# Substitutions in a minibinder for FAM136A

The target was protein FAM136A from Drosophilinae.

Target sequence: MNDSPSLDEQRERIDNAMINVIDDLDREHLRKLQLKMHACASSCCSNPDANADAVQRCVDRCQIPLTRARCYVQQELSEFESQLERCMHTCRLHEEVNNKCDEYNLERCSLECVDKHVALLPEMLRAMRAALEKGL

Starting minibinder: MTPQEFFQFKRENFRRVIRRRLGKWPPELQQAILETARELVATGTMEVLERLADLLDRASNPDDPADRYVARLVIMVRFLIQAN

Computed backbone of the complex, before any changes:
Amino acid sequence: MNDSPSLDEQRERIDNAMINVIDDLDREHLRKLQLKMHACASSCCSNPDANADAVQRCVDRCQIPLTRARCYVQQELSEFESQLERCMHTCRLHEEVNNKCDEYNLERCSLECVDKHVALLPEMLRAMRAALEKGL
Amino acid sequence: MTPQEFFQFKRENFRRVIRRRLGKWPPELQQAILETARELVATGTMEVLERLADLLDRASNPDDPADRYVARLVIMVRFLIQAN
């Protein structure tokens, strides 16, 4: 028997799917940028002619590619969540118009929102991979 | 996404999991978690969010399926912090 998951289960399902995207991008791209950042910072500290301010500025510059990449990923995930919330908000508006007489209808509408948006994640992941490979 | 926006999206998730799990977590952490969650609702700052995530990470048992979701929430918070 196929029962509709509760709203709480749908929220967890979305969070788990988003974490899987984050984990995939970390293993494929972000961790490599982190390695480059640390190697860059190590090189900064190896210059005996640099004063302390120069070394710190050098180290700070090393962080830029990783910080930019993390910000990009967070922005994409934030847009995804905003799209989902708009879908869920529409479900609540329809329930109010229909006198909120069937809590089951709200759960079915919410499930459809989650299913639709979870289905978008593979394409979003492909787009993010391409952007990260290009260097943004 | 700002810390405030993230908290707004996930506020009910944090409230629900804390309500459900608090009594099962180490007693020495329960008061700090409640106080930090209350402070997060009041201020909504990145600093408070990070502190809550650290407390939840310490309290949750990775071997307990009932704590699986809170562990995932902590991962999302940590990623948000790193992105800023």
């Amino acid at each position: 028997m196929n029962d509709s998951p509760s709203l709480d289960e749908q929220r967890e399902r979305i969070d788990n799917a988003m974490i899987n995207v984050i984990d995939d991008l970390d293993r494929e791209h972000l961790r490599k940028l982190q390695l480059k950042m640390h190697a860059c910072a190590s090189s900064c500290c190896s210059n005996p002619d640099a004063n302390a301010d120069a070394v710190q500025r050098c180290v700070d510059r090393c962080q830029i590619p990783l910080t930019r990449a993390r910000c990009y990923v967070q922005q994409e995930l934030s847009e995804f969540e905003s799209q989902l919330e708009r879908c869920m908000h529409t479900c609540r508006l329809h329930e109010e118009v229909n006198n909120k007489c069937d809590e089951y209808n709200l759960e079915r509408c919410s499930l459809e929102c989650v299913d639709k948006h979870v289905a978008l994640l593979p394409e979003m992941l492909r787009a993010m991979r391409a952007a990260l490979e290009k260097g943004l | 996404m700002t810390p405030q926006e993230f908290f707004q999206f996930k506020r009910e998730n944090f409230r629900r999991v804390i309500r459900r799990r608090l009594g099962k977590w180490p007693p020495e952490l329960q008061q700090a978690i409640l106080e930090t969650a209350r402070e997060l609702v009041a201020t909504g700052t990145m600093e408070v969010l990070e502190r809550l995530a650290d407390l939840l990470d310490r309290a949750s048992n990775p071997d307990d399926p009932a704590d699986r979701y809170v562990a995932r929430l902590v991962i999302m918070v940590r990623f948000l912090i790193q992105a800023n």

All structures and outcomes described here were computed, and none was confirmed by experiment.

## The acidic patch and neighbouring surfaces

The first candidate carried K10→Y in binder helix 1, where the lysine had formed salt bridges with target D15 and E81. Predicted binding was far weaker, and no reliable complex emerged. A neutral ring cannot pair with carboxylates as lysine does, so the lost charge was a likely cause.

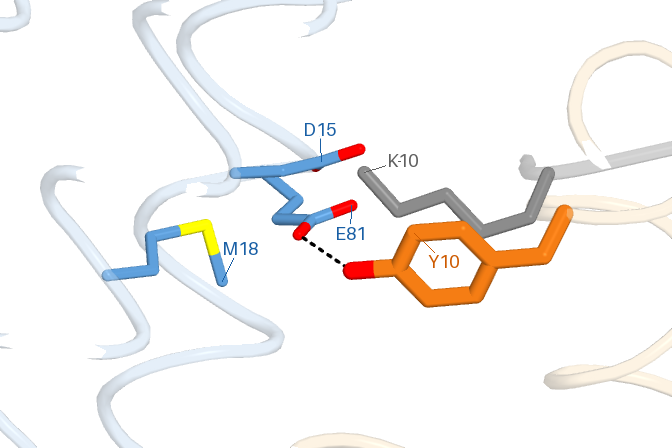
K10→Y near target D15, M18 and E81, with the old side chain gray, the new one orange and target residues blue. Dashes in these pictures mark polar contacts in a single prediction; the text counts only contacts that most of the models share.

Next came V41→A + Y69→R. Binder V41, in helix 2, had no lasting target contact, while Y69, in helix 4, lay against target E12 and D15 and hydrogen-bonded to D15. The modelled interaction became much weaker, leaving the binder's placement uncertain. Arginine might be expected to suit acidic neighbours, and the loss could not be assigned to either substitution.

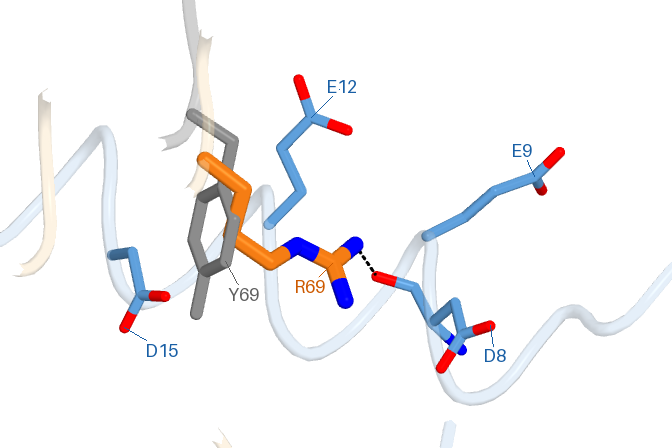
Y69→R beside target D8, E9, E12 and D15.

K10→L + R72→F replaced the salt-bridging lysine and a helix 4 arginine that hydrogen-bonded to target N16 and N20 and touched I19. Predicted binding fell sharply, with no dependable docking. Neither hydrophobic replacement could supply those polar bonds, which may explain the result.

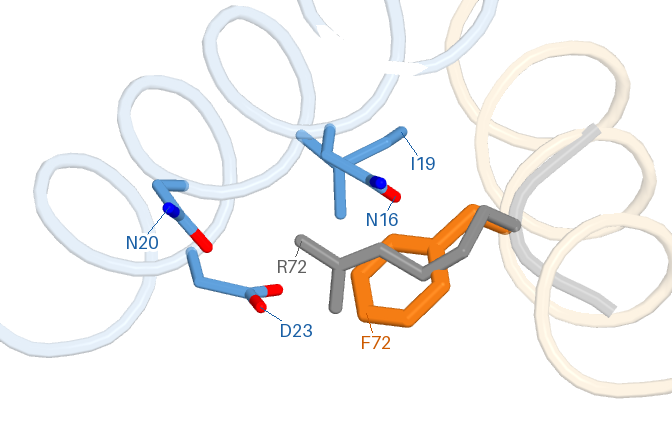
R72→F, laid onto the earlier design's pose, with target N16, I19, N20 and D23.

Y69→F + F79→L altered the aromatic residues of helix 4. Binder Y69 had donated a hydrogen bond to target D15, and F79 had nestled among target I22, L30, R70, V73 and Q74. The modelled interaction was far weaker and its geometry unresolved. Leucine may have underfilled that largely nonpolar pocket, although the hydroxyl at position 69 disappeared at the same time.

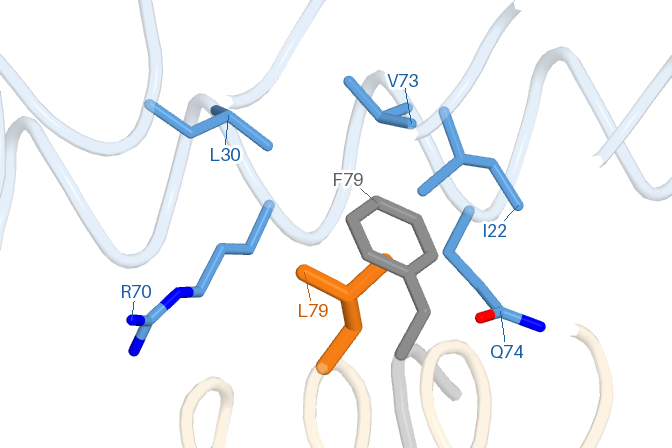
F79→L among target I22, L30, R70, V73 and Q74.

In R16→K + I75→V + A83→Q, the original binder residues had respectively formed a salt bridge with target D8, touched I19, and rested against R70 and Q74. Much weaker binding was predicted, without a convincing arrangement of the chains. Shortened side chains at 16 and 75 or crowding at 83 could each have contributed.

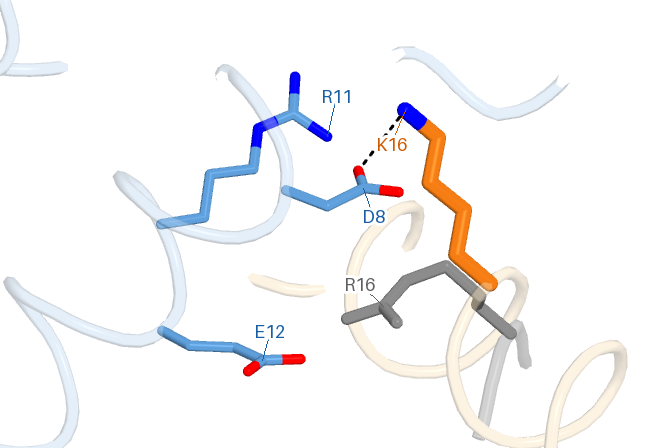
R16→K near target D8, R11 and E12.

M1→Q + N13→I + R16→L changed the binder's N-terminal region. There M1 had touched target S78, N13 had hydrogen-bonded to D15, and R16 had paired with D8. The modelled interaction weakened greatly, and the binder found no clear position. Placing hydrocarbon side chains opposite the aspartates was a plausible cause.

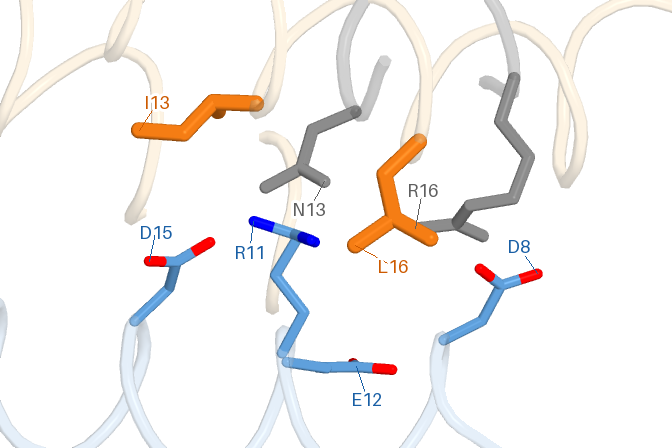
R16→L and N13→I facing target D8, R11, E12 and D15.

K10→L + Y69→F involved binder residues that both bonded to target D15. Predicted binding was again far weaker, with no trustworthy complex. The aspartate may have been left short of polar partners, though the substitutions could not be judged separately.

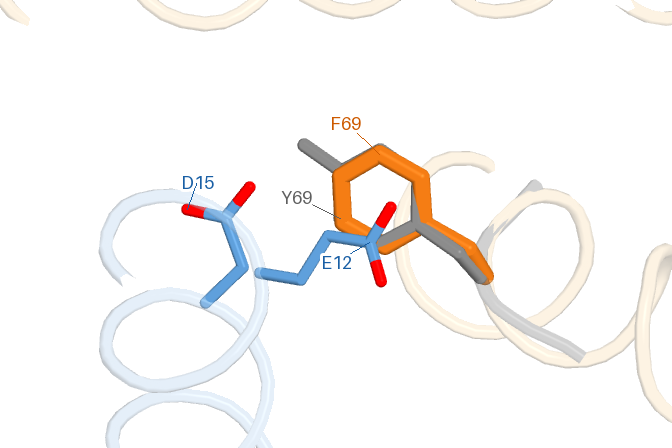
Y69→F, laid onto the earlier design's pose, beside target E12 and D15.

Y69→W + F79→Y enlarged both the binder ring over target E12 and D15 and the one in the pocket by I22. A large drop in predicted binding followed, and the docking was uncertain. Tryptophan may have fitted poorly, or the added hydroxyl may have been costly to bury. The starting sequence remained the working design.

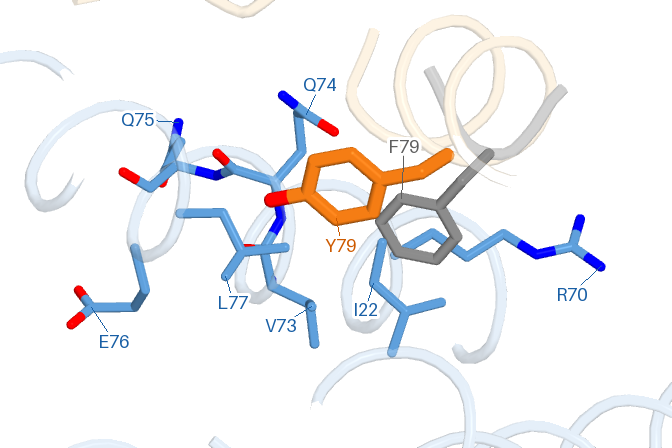
F79→Y, laid onto the earlier design's pose, with target I22, R70, V73, Q74, Q75, E76 and L77.

K10→R + D57→E + N84→Q exchanged the lysine bridging target D15 and E81, along with residues in binder helix 3 and the tail that had no persistent target contact. The modelled interaction grew stronger, and this became the working design. Binder R10 kept both salt bridges and lay against target R11 despite their like charges, while E57 and Q84 made no lasting contact. Binder N13 traded its hydrogen bond to target D15 for one to the D8 backbone, and the backbone of binder M1 bonded to target S78. Arginine's broad charged group may have helped, but its contribution was not isolated.

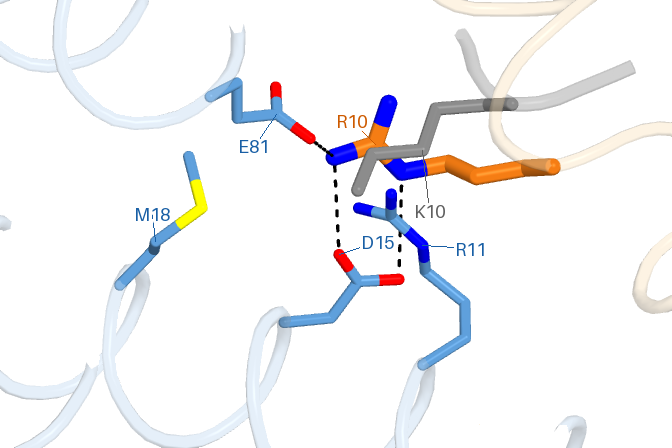
K10→R among target R11, D15, M18 and E81.

## The binder's helices and target D23

V48→A + I75→K changed positions in binder helices 3 and 4, neither of which consistently touched the target in the working design. Predicted binding was stronger, and both substitutions were kept. Binder K75 lay along target I19 and formed a salt bridge with D23, while A48 made no steady contact. Binder M76 also reached target I22, although F9 lost contact with target E81 and E85. Lysine plausibly suited this site because its hydrocarbon stem could cover isoleucine while its tip met aspartate, but a role for A48 could not be excluded.

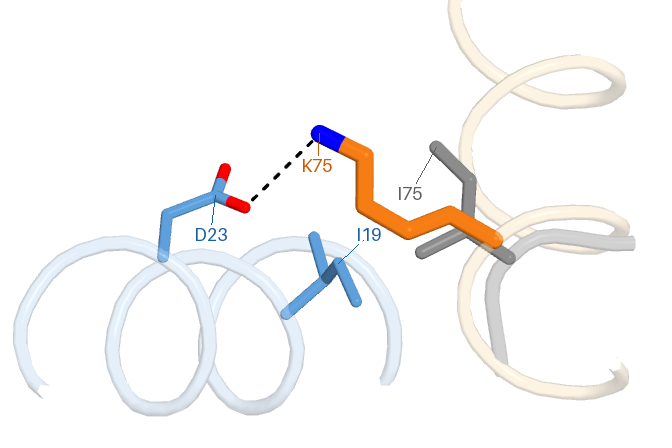
I75→K beside target I19 and D23.

F14→L reduced a side chain in binder helix 1 that had no regular contact with the target. The modelled interaction became far stronger, and the candidate took over as the working design. The leucine did not engage the target either, but the backbone of binder M1, T2 and P3 gained hydrogen bonds to target S82, S78 and Q74, respectively. Binder M1 released target Q74, and R10 lost its salt bridge to target E81. Altered packing within the binder may have reseated its N-terminus, since no direct contact explained the gain.

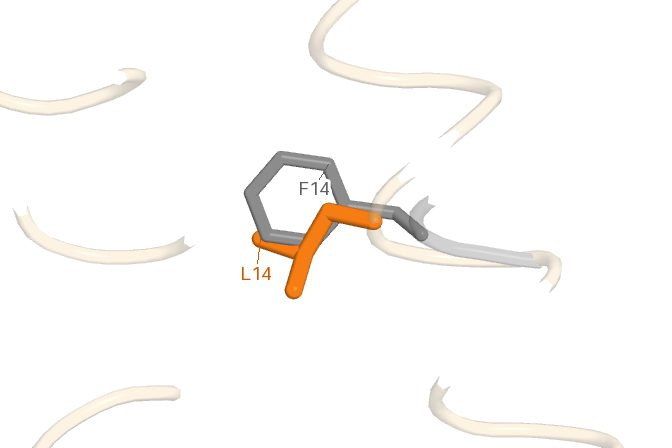
F14→L, with the old binder laid onto the new pose and no target residue close enough to draw.

## The target surfaces facing helices 1 and 4

F9→R + Y69→R replaced binder rings that lay against target R11 and E81 and against E12 and D15, respectively. Predicted binding was essentially unchanged, so the working design stayed. Binder R9 formed a salt bridge with target E85, and R69 paired with D8 and E12. Meanwhile, binder R10 switched from target D15 to E81, and R72 lost a salt bridge to target D23. Gains and losses may have cancelled.

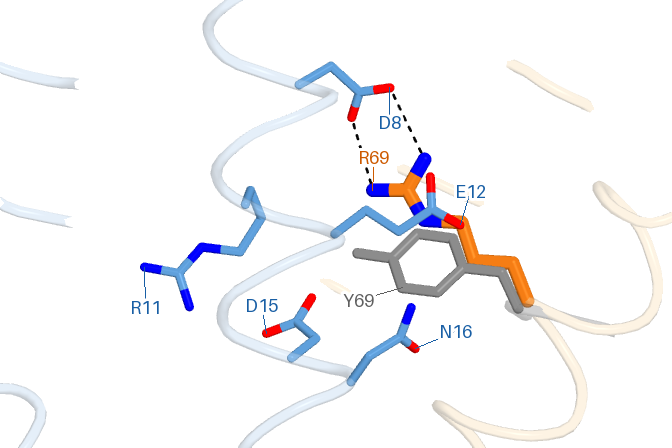
Y69→R with target D8, R11, E12, D15 and N16.

Q4→E + Y69→R combined the same tyrosine replacement with a change at a helix 1 residue that only grazed target Q74. The modelled interaction held level, and neither substitution was adopted. Binder E4 remained peripheral, R69 paired with target D8 and touched E12, and R72 again lost target D23. Arginine at 69 thus appeared tolerable here, although it had accompanied a severe loss when paired with V41→A in the starting sequence.

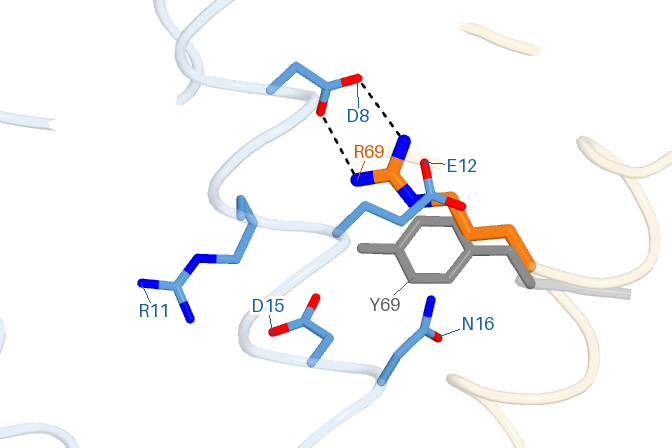
Y69→R, from the candidate with Q4→E, near target D8, R11, E12, D15 and N16.

F6→M + R10→G changed helix 1, where binder F6 covered target L77, S78 and E81 and R10 paired with D15. Predicted binding was much weaker. Binder M6 retained target L77 and S78 but not E81, and G10 made no lasting contact. The bonds from binder T2 to target S78 and from binder R72 to target D23 also vanished. Glycine removed a charge and may have loosened the helix, while losing the ring could have added to the damage.

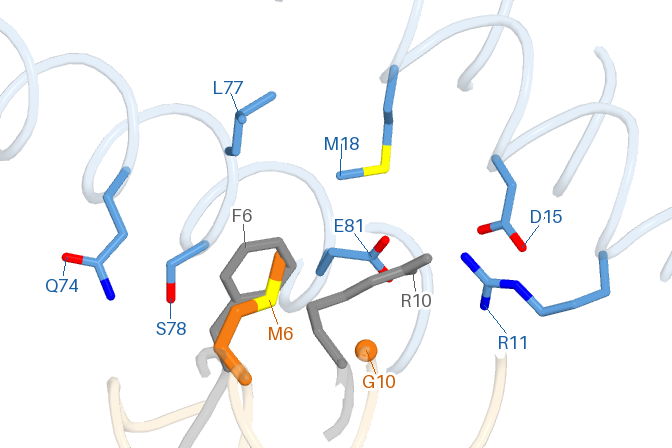
F6→M and R10→G with target R11, D15, M18, Q74, L77, S78 and E81.

Q4→A + Q31→E + Y69→F altered the binder glutamine skirting target Q74, a helix 2 residue without steady target contact, and the tyrosine bonded to target D15. The modelled interaction was about as strong as before, and the working design stood. Binder A4 and E31 stayed marginal to the interface, while F69 lay across target E12, D15 and N16. The hydroxyl therefore seemed dispensable in this background as long as the ring remained.

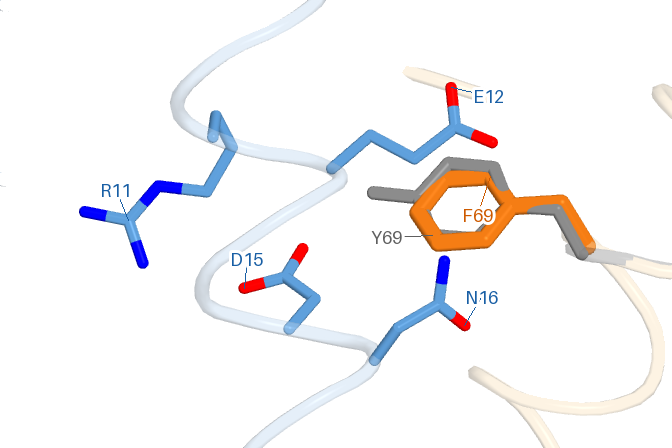
Y69→F against target R11, E12, D15 and N16.

Q82→M changed a residue near the end of binder helix 4 that rested on target R70. Predicted binding showed no real change, and the glutamine was retained. Methionine made the same contact, suggesting that this site called for packing more than for an amide group.

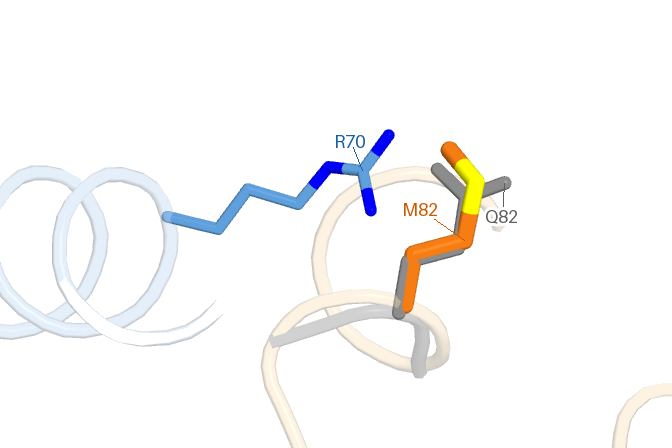
Q82→M beside target R70.

Y69→N put a short amide in place of the binder ring that covered target E12 and D15. The modelled interaction became far weaker, and the candidate was set aside. Binder N69 touched only target E12, and the backbone of binder M1 and T2 lost its hydrogen bonds to target S78 and S82, despite some new contacts elsewhere. Since phenylalanine and arginine had been tolerated in this background, asparagine probably lacked the size to hold the binder in place.

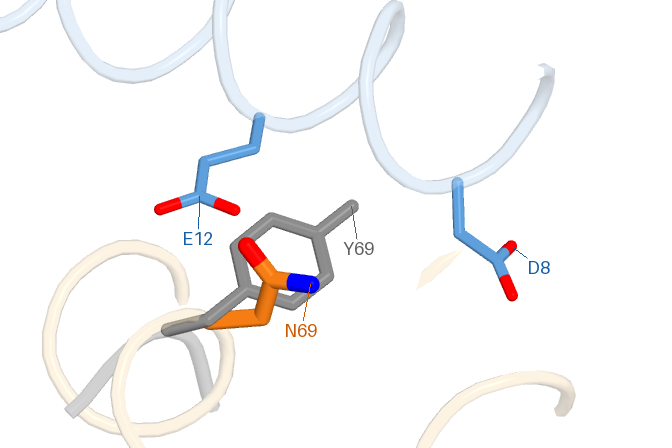
Y69→N near target D8 and E12, with the old binder laid onto the new pose.

## What the target favors

The best design carried K10→R + F14→L + V48→A + D57→E + I75→K + N84→Q. Its predicted binding was far stronger than that of the starting sequence, and its interface was modelled with confidence.

Final minibinder: MTPQEFFQFRRENLRRVIRRRLGKWPPELQQAILETARELVATGTMEALERLADLLERASNPDDPADRYVARLVKMVRFLIQAQ

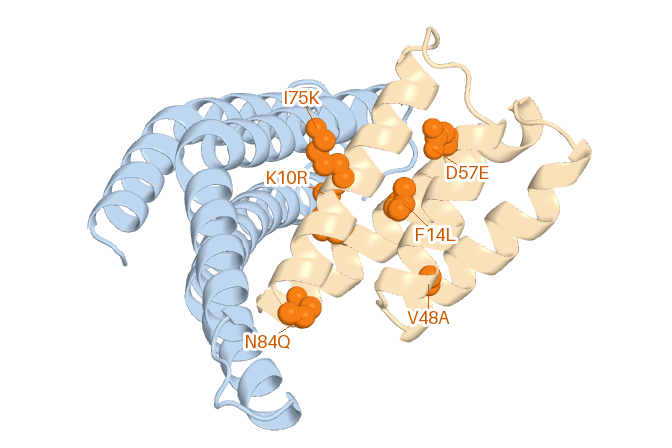
The whole final complex, with the target pale blue, the binder pale orange and the side chains that differ from the start as orange spheres.

The predictions favored positive and polar side chains facing the target's acidic surface. Binder R10 and N13 met target D15, binder R16 and R20 met target D8, and binder R72 and K75 met target D23, with R72 also bonding to N16 and N20. Position 69 appeared to need a large side chain over target E12, whether tyrosine, phenylalanine or arginine.

Alongside these charges, the models favored hydrophobic packing: binder M76 on target M18, I19 and I22, binder F79 in the pocket by target I22, L30 and V73, and binder F6 on target L77. Leucine was preferred to phenylalanine at binder position 14, possibly because it let the N-terminal backbone bond to target Q74, S78 and S82. Binder positions 4 and 82 tolerated the changes tried.

The clearest things to avoid were an uncharged residue at binder position 10 and a short one at 69. Replacing binder F6, N13, R16, R72, F79 or A83 also accompanied large predicted losses, but only in combinations, so the individual importance of those residues remained uncertain.